Designing a minibinder for cytidylate kinase

The target is cytidylate kinase from Eubacteriales, possibly one domain of it: MIITVGRECGSGGHAIGEALAAHYGIRCYDRHILVSEAKAKGMYDELENFFSEKPMDSLLYSIAINNMEKRNATVLKQFHELITENSFVLIGRCGNYIYKNDEDVTTLFIHSDMDSKIERTMHKQNMDRIKAKELIEYVDSKREAFHKRYTDETWGDARNYQLTVNSSVLGVEQTAEQIIAFIDKKHR

The starting minibinder has 65 residues: NEEEDDRELSAFMREIRNNPVLRELQVQFLREERGMTGSDAELEEEIERFTYDDYDEFIDEYDLL

A model of the two together, with the target as the first chain:
């Protein structure tokens, strides 16, 4: 059972992913855990640019551009080998693309109304409405660019996920319950 | 305790350093996660000394990537 969770900033998608992981008794992988696992398995050097966007030497830049598509495909293949468990939740990291051909995968994208994302972000980060909106727009822009770089797909496009859901309608807890019902129907 | 981190900052980490909203979050991170005290101006001076590992932790704390 593999569950991938794409998400907008402030949508509660990470919290939903954790709730799904707890419900099924499976591990929830976020960036922090993935970096730790990559270091433990001696794979961090190969995946470092995927985790941190390390700057590239300008002399090598033209060579890197000519091989960019092949390098990105290699990185995604190496990432697929990082998680050796048969069942897990993966937060972000192009998970819907990396695992789309795996058996028993559920690919999710969590979005919310802008006002709901702002209010959640204001509360979590103790910041005003204008700054919360600026943070949300910044983070989602970076996630969109990252996804496009590695997959050439549009981040959050409903056609690239098995289920897309607006978490502002029911809130985090009940949205997770509906996703569980969807997953359970797939498994009968 | 890790050795002193002298790794070069990524383009994304440099962008974080200079973004006004993210600088405010970096001050908040120093207060809440690192337990530092001082004025905003004093803590902003500490941001200029953030290492690769500081930004790696900050990115995870705020789920920026």

The target site combines charged side chains, including Arg31, Lys131 and Lys142, with nonpolar and aromatic ones, including Met127, Leu135 and Tyr138. All structures and binding outcomes here are computed, and none comes from an assay. Each candidate makes swaps in the parent sequence, the best binder so far, and is compared with it.

1. In which direction do Leu22Trp and Leu65Tyr shift affinity? Downward; affinity likely drops. Leu22 lay against the target's Tyr138, and Leu65's backbone hydrogen-bonded to the target's Arg93. Larger rings may crowd the interface, but the candidate has no reliable pose to show this.

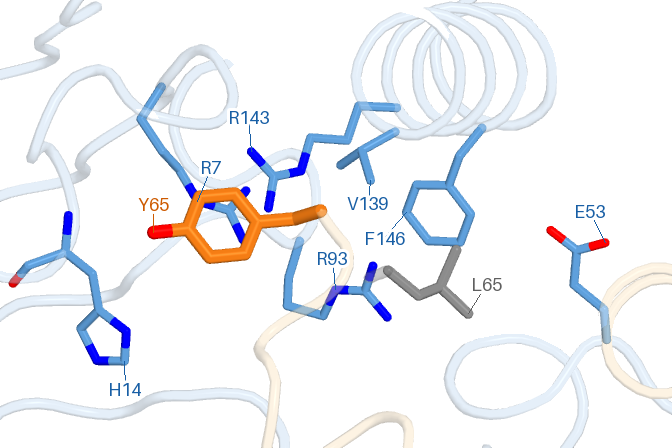
Leu65Tyr, overlaid on the earlier pose near target Arg93 and Phe146, with the old side chain gray, the new orange and target residues blue. Throughout, dashed lines are the polar contacts of just the one model drawn; the text counts only contacts that most of the models share.

2. True or false: Ser10Thr, Leu22Ala, Gln28Arg and Met36Phe together change binding very little? False; predicted binding deteriorates. Ser10, Leu22 and Gln28 engaged the target's Ser52, Tyr138 and Gln125 respectively, while Met36 had no stable partner. Alanine may cover Tyr138 poorly, though the pose is uncertain and no swap is isolated.

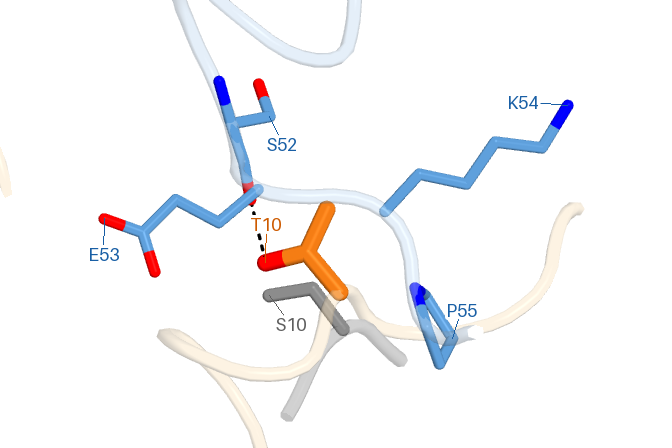
Ser10Thr beside target Ser52 and Lys54.

3. Should Asn19His be considered a gain-of-binding variant? Yes, it is predicted to gain binding. Asparagine in this loop only grazed the target's Tyr138, whereas histidine rests against it, probably because a flat ring offers more surface. The binder's Leu22 also reaches the target's Leu135. His19 joins the parent sequence.

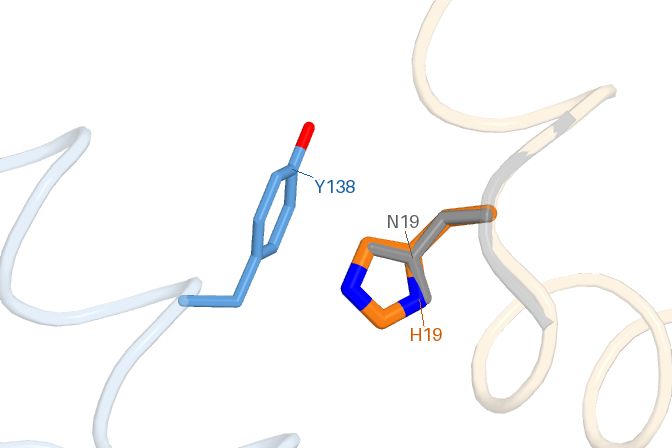
Asn19His beside target Tyr138.

4. What happens when the binder carries Ile47Val and Asp56Asn? Binding probably improves. Position 47 stays off the interface. In helix 5, Asn56 trades aspartate's salt bridge with the target's Arg31 for a hydrogen bond, while the binder's Arg7 gains a salt bridge to the target's Asp45. A neutral polar group evidently suffices at 56, though neither swap earns sole credit. Both are kept.

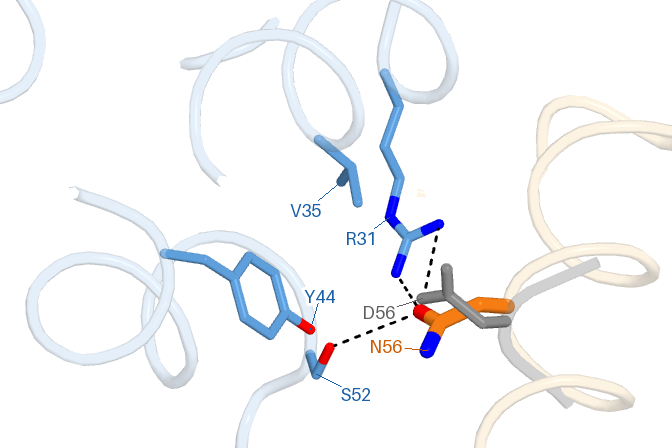
Asp56Asn near target Arg31 and Tyr44.

5. Which way do Ala11Pro and Leu65Phe move affinity? Neither way; it is likely about unchanged. Pro11 meets the target's Pro55, which alanine only brushed. Phe65 retains the backbone bond to the target's Arg93 and nestles against its Phe51 and Phe146. Contacts lost at binder positions 10, 25 and 52 may offset these gains. The parent sequence stands.

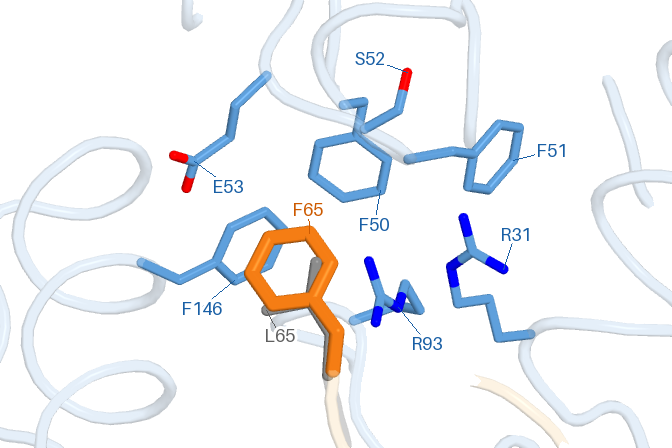
Leu65Phe among target Phe51, Arg93 and Phe146.

6. Is it true that Ser10Thr, Glu15Asp, Ile16Met and Leu25Ser leave binding much the same? No; predicted binding improves. In helix 2, the shorter Asp15 preserves the bonds to the target's Tyr138 and Lys142, and position 16 stays peripheral. Thr10 loses serine's bond to the target's Ser52, while Ser25 hydrogen-bonds to the target's Gln125, which leucine simply touched. The binder repositions, bringing Phe12 against the target's Lys54 and Glu24 against its Met127. The overall fit may explain the gain, and all four swaps are kept.

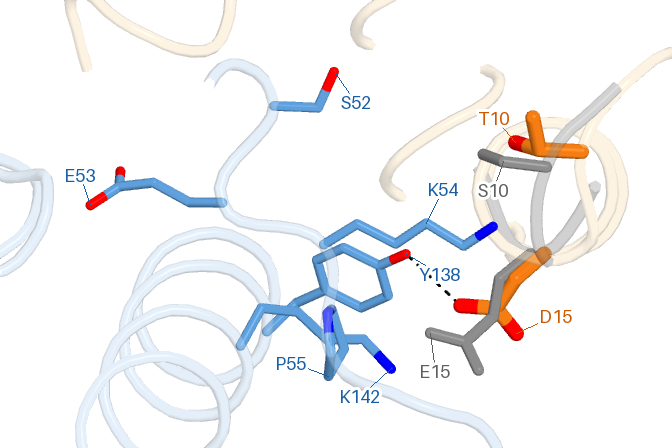
Glu15Asp and Ser10Thr near target Tyr138, Lys142, Ser52 and Lys54.

7. Do Val21Arg and Leu65Met make a gain-of-binding variant? No, predicted binding falls sharply. Val21, in helix 3, sat among the target's Met127, Lys131, Glu134 and Leu135, and Leu65 had settled against its Gln125 and Leu135. A long, charged arginine may fit valine's niche badly, but no dependable pose emerges to confirm it.

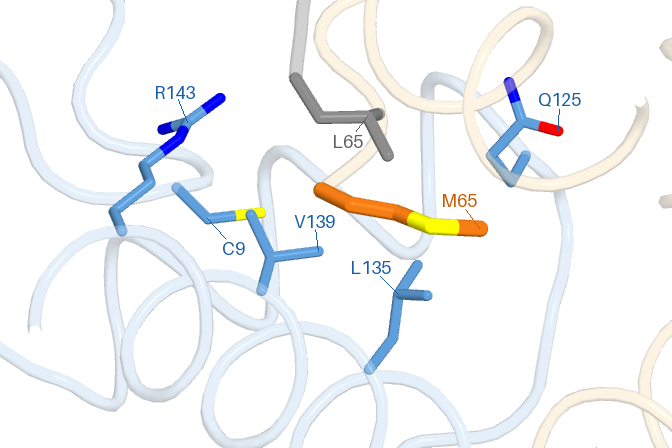
Leu65Met near target Gln125 and Leu135.

8. What becomes of binding with Glu24Asp and Leu65Lys? It probably deteriorates greatly. Glu24 lay along the target's Met127 and formed a salt bridge with its Lys131. Aspartate may fall short, and Lys65 could put charge beside the target's nonpolar Leu135. Both ideas are tentative, since the pose is unresolved.

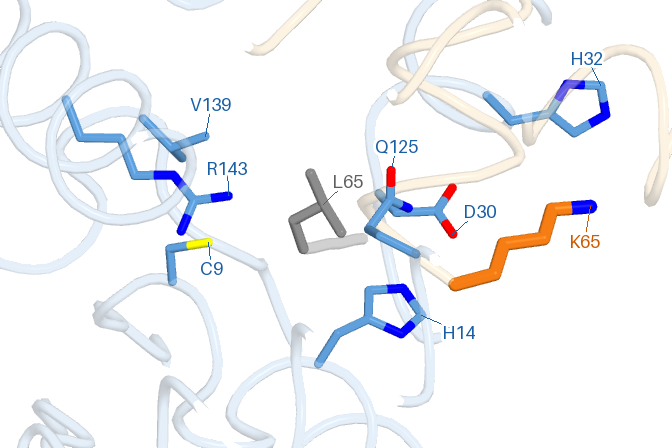
Leu65Lys, overlaid on the earlier pose near target Gln125 and Arg143.

9. Where does Ala11Pro alone take affinity? Downward, and likely a long way. Proline again meets the target's Pro55, where alanine only skimmed the loop. However, the binder shifts, pulling Phe12 off the target's Lys54 and Glu24 off its Met127. Proline's rigid backbone may be incompatible with this parent's fit.

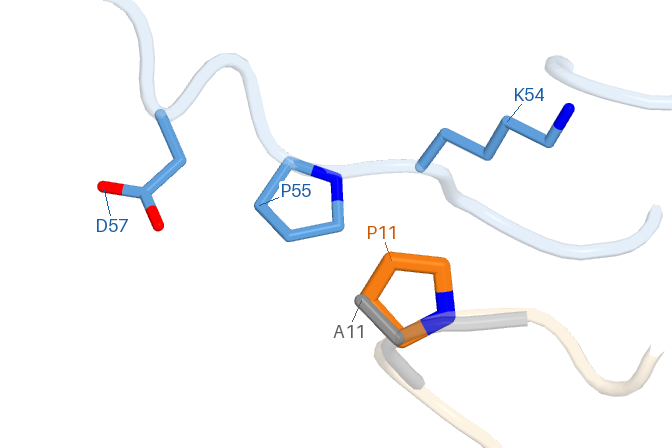
Ala11Pro beside target Lys54, Pro55 and Asp57.

10. True or false: Leu22Pro with Ile59Val makes little difference? False; predicted binding is far weaker. Leu22 covered the target's Leu135 and Tyr138, and Ile59 touched its Arg31 and Ser52. The new pose is unreliable, but proline could distort helix 3, and valine offers less surface.

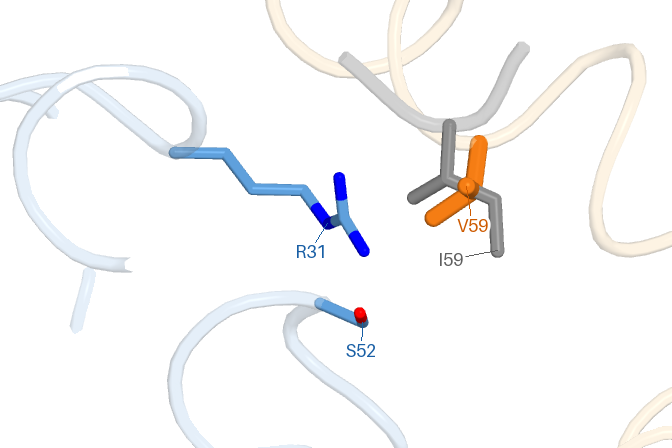
Ile59Val beside target Arg31 and Ser52.

11. Does pairing Ala11Pro with Ser25Leu gain binding? No, the pair is predicted to lose binding. Leu25 touches the target's Leu135 in place of serine's hydrogen bond to Gln125. Pro11 meets the target's Pro55, and the binder again slides off Lys54 and Met127. The loss is milder than with proline alone, so leucine may partly compensate.

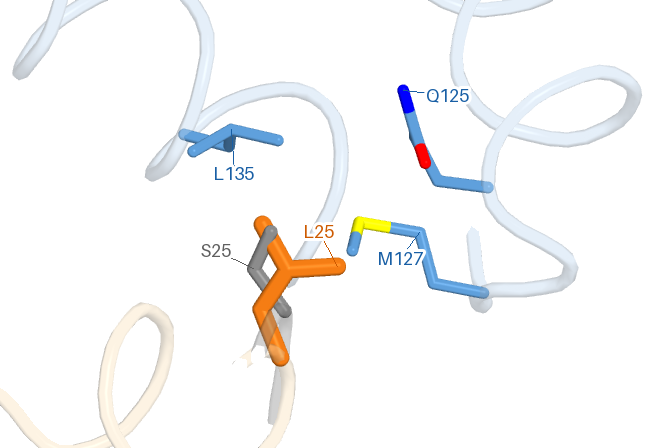
Ser25Leu near target Gln125, Met127 and Leu135.

12. How does binding respond to Met13Ser, Asp15Asn, His19Tyr and Val21Ile? It probably deteriorates severely. Met13 was marginal, but Asp15 and His19 engaged the target's Tyr138, and Val21 its Met127 and Leu135. Asn15 cannot form aspartate's salt bridge to the target's Lys142, although without a trustworthy pose the cause remains open.

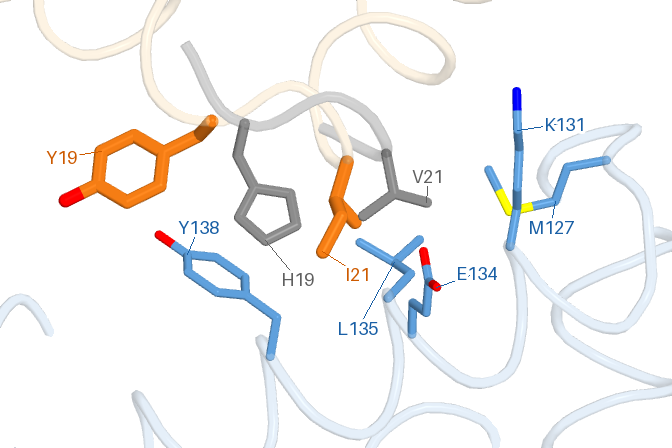
Val21Ile and His19Tyr near target Met127, Leu135 and Tyr138.

13. In which direction does Tyr55Met shift affinity? Downward; affinity likely plunges. Neither side chain holds a lasting target contact, so direct contacts do not explain this. The binder moves, separating Asp15 from the target's Lys142 and Val21 from its Met127. Tyrosine may brace the binder's own fold.

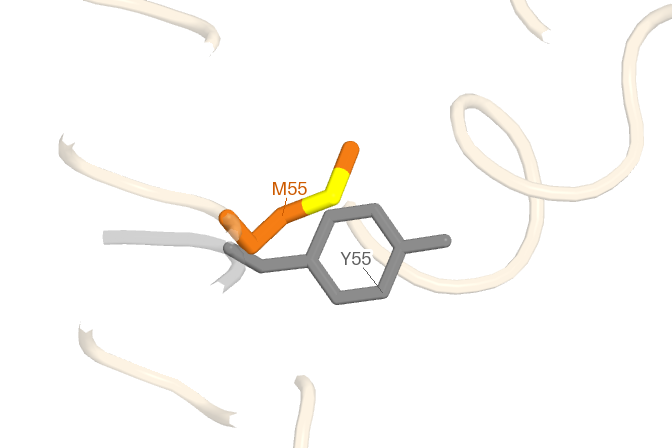
Tyr55Met, with no target residue close enough to draw.

14. Is it true that Glu4Asp changes binding very little? True, according to the prediction. The shorter acid in helix 1 loses glutamate's salt bridge to the target's Lys39, suggesting that this pairing contributes little. The parent sequence stands.

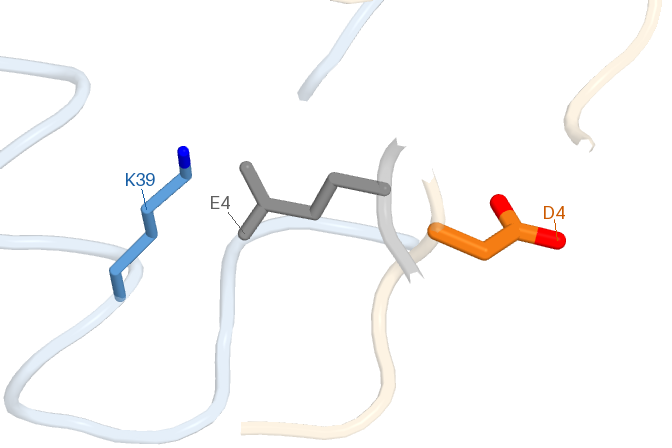
Glu4Asp near target Lys39.

15. Does Ser39Thr count as a gain-of-binding variant? No, its predicted effect is neutral. Neither residue in this binder loop engages the target, and Glu24's lost contact with the target's Met127 has no clear cost. The swap is not kept.

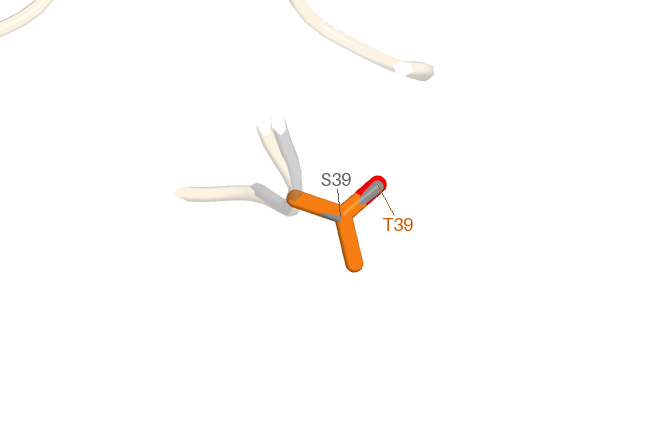
Ser39Thr, with no target residue close enough to draw.

16. What happens when the binder carries Glu4Arg? Binding probably stays level. The salt bridge to the target's Lys39 disappears and arginine finds no steady partner, so even charge reversal seems tolerated here. The parent sequence retains Glu4.

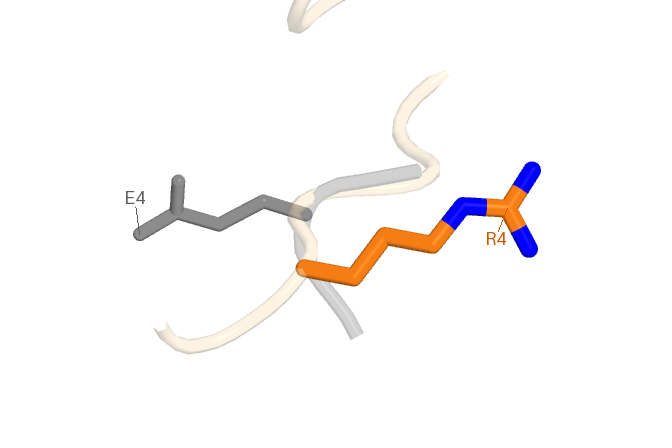
Glu4Arg, with the old binder overlaid on the new pose and no target residue close enough to draw.

17. Which way do Val21Met and Tyr62Phe move affinity? Downward, likely steeply. Met21 reaches the target's Tyr138 but gives up valine's contacts with Met127, Lys131 and Leu135. Phe62 keeps tyrosine's contacts with the target's Tyr138 and Val139 and adds Leu135, while the binder's Asp15 loses its hydrogen bond to Tyr138. Methionine may be too long, though the swaps are not separated.

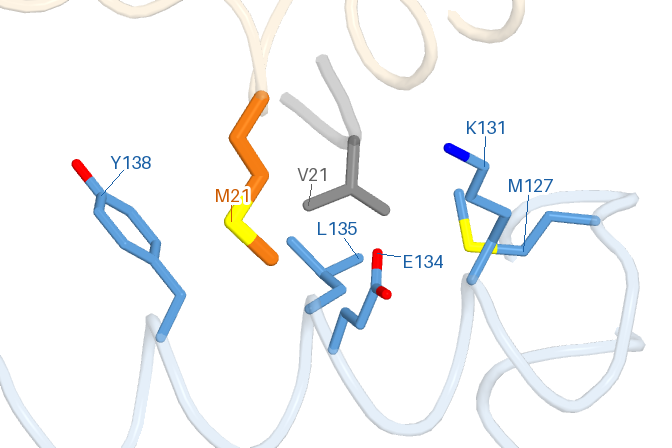
Val21Met near target Met127, Glu134, Leu135 and Tyr138.

The best design is candidate 6, with a confidently modelled interface and far better predicted binding than the start. It carries Ser10Thr, Glu15Asp, Ile16Met, Asn19His, Leu25Ser, Ile47Val and Asp56Asn: NEEEDDRELTAFMRDMRNHPVLRESQVQFLREERGMTGSDAELEEEVERFTYDDYNEFIDEYDLL

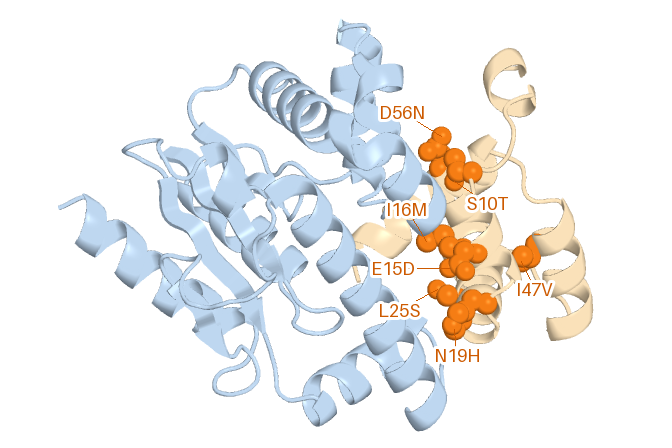
The final complex, with the target pale blue, the binder pale orange and the changed side chains as orange spheres.

What does this target want from a binder? The predictions favor rings at binder positions 12, 19 and 62 around the target's Tyr138, with compact Val21 and Leu22 against its Leu135. They favor acids at 15 and 24 facing the target's Lys142 and Lys131, and accommodate a small hydrogen-bonding residue at 25 beside its Gln125. In helix 5, polar Asn56, nonpolar Ile59 and acidic Asp60 surround the target's Arg31, while Asp63 pairs with its Arg7 and Arg93. Leu65 adds nonpolar contact at the tail, and positions 4 and 39 appear tolerant.

The predictions argue against proline at 11 in the final design and against replacing Tyr55 with methionine. Larger residues at 21, replacements for Leu22 and lysine at 65 also look risky, although each appears only alongside other swaps. A new contact seems worthwhile only when the rest of the interface stays well seated.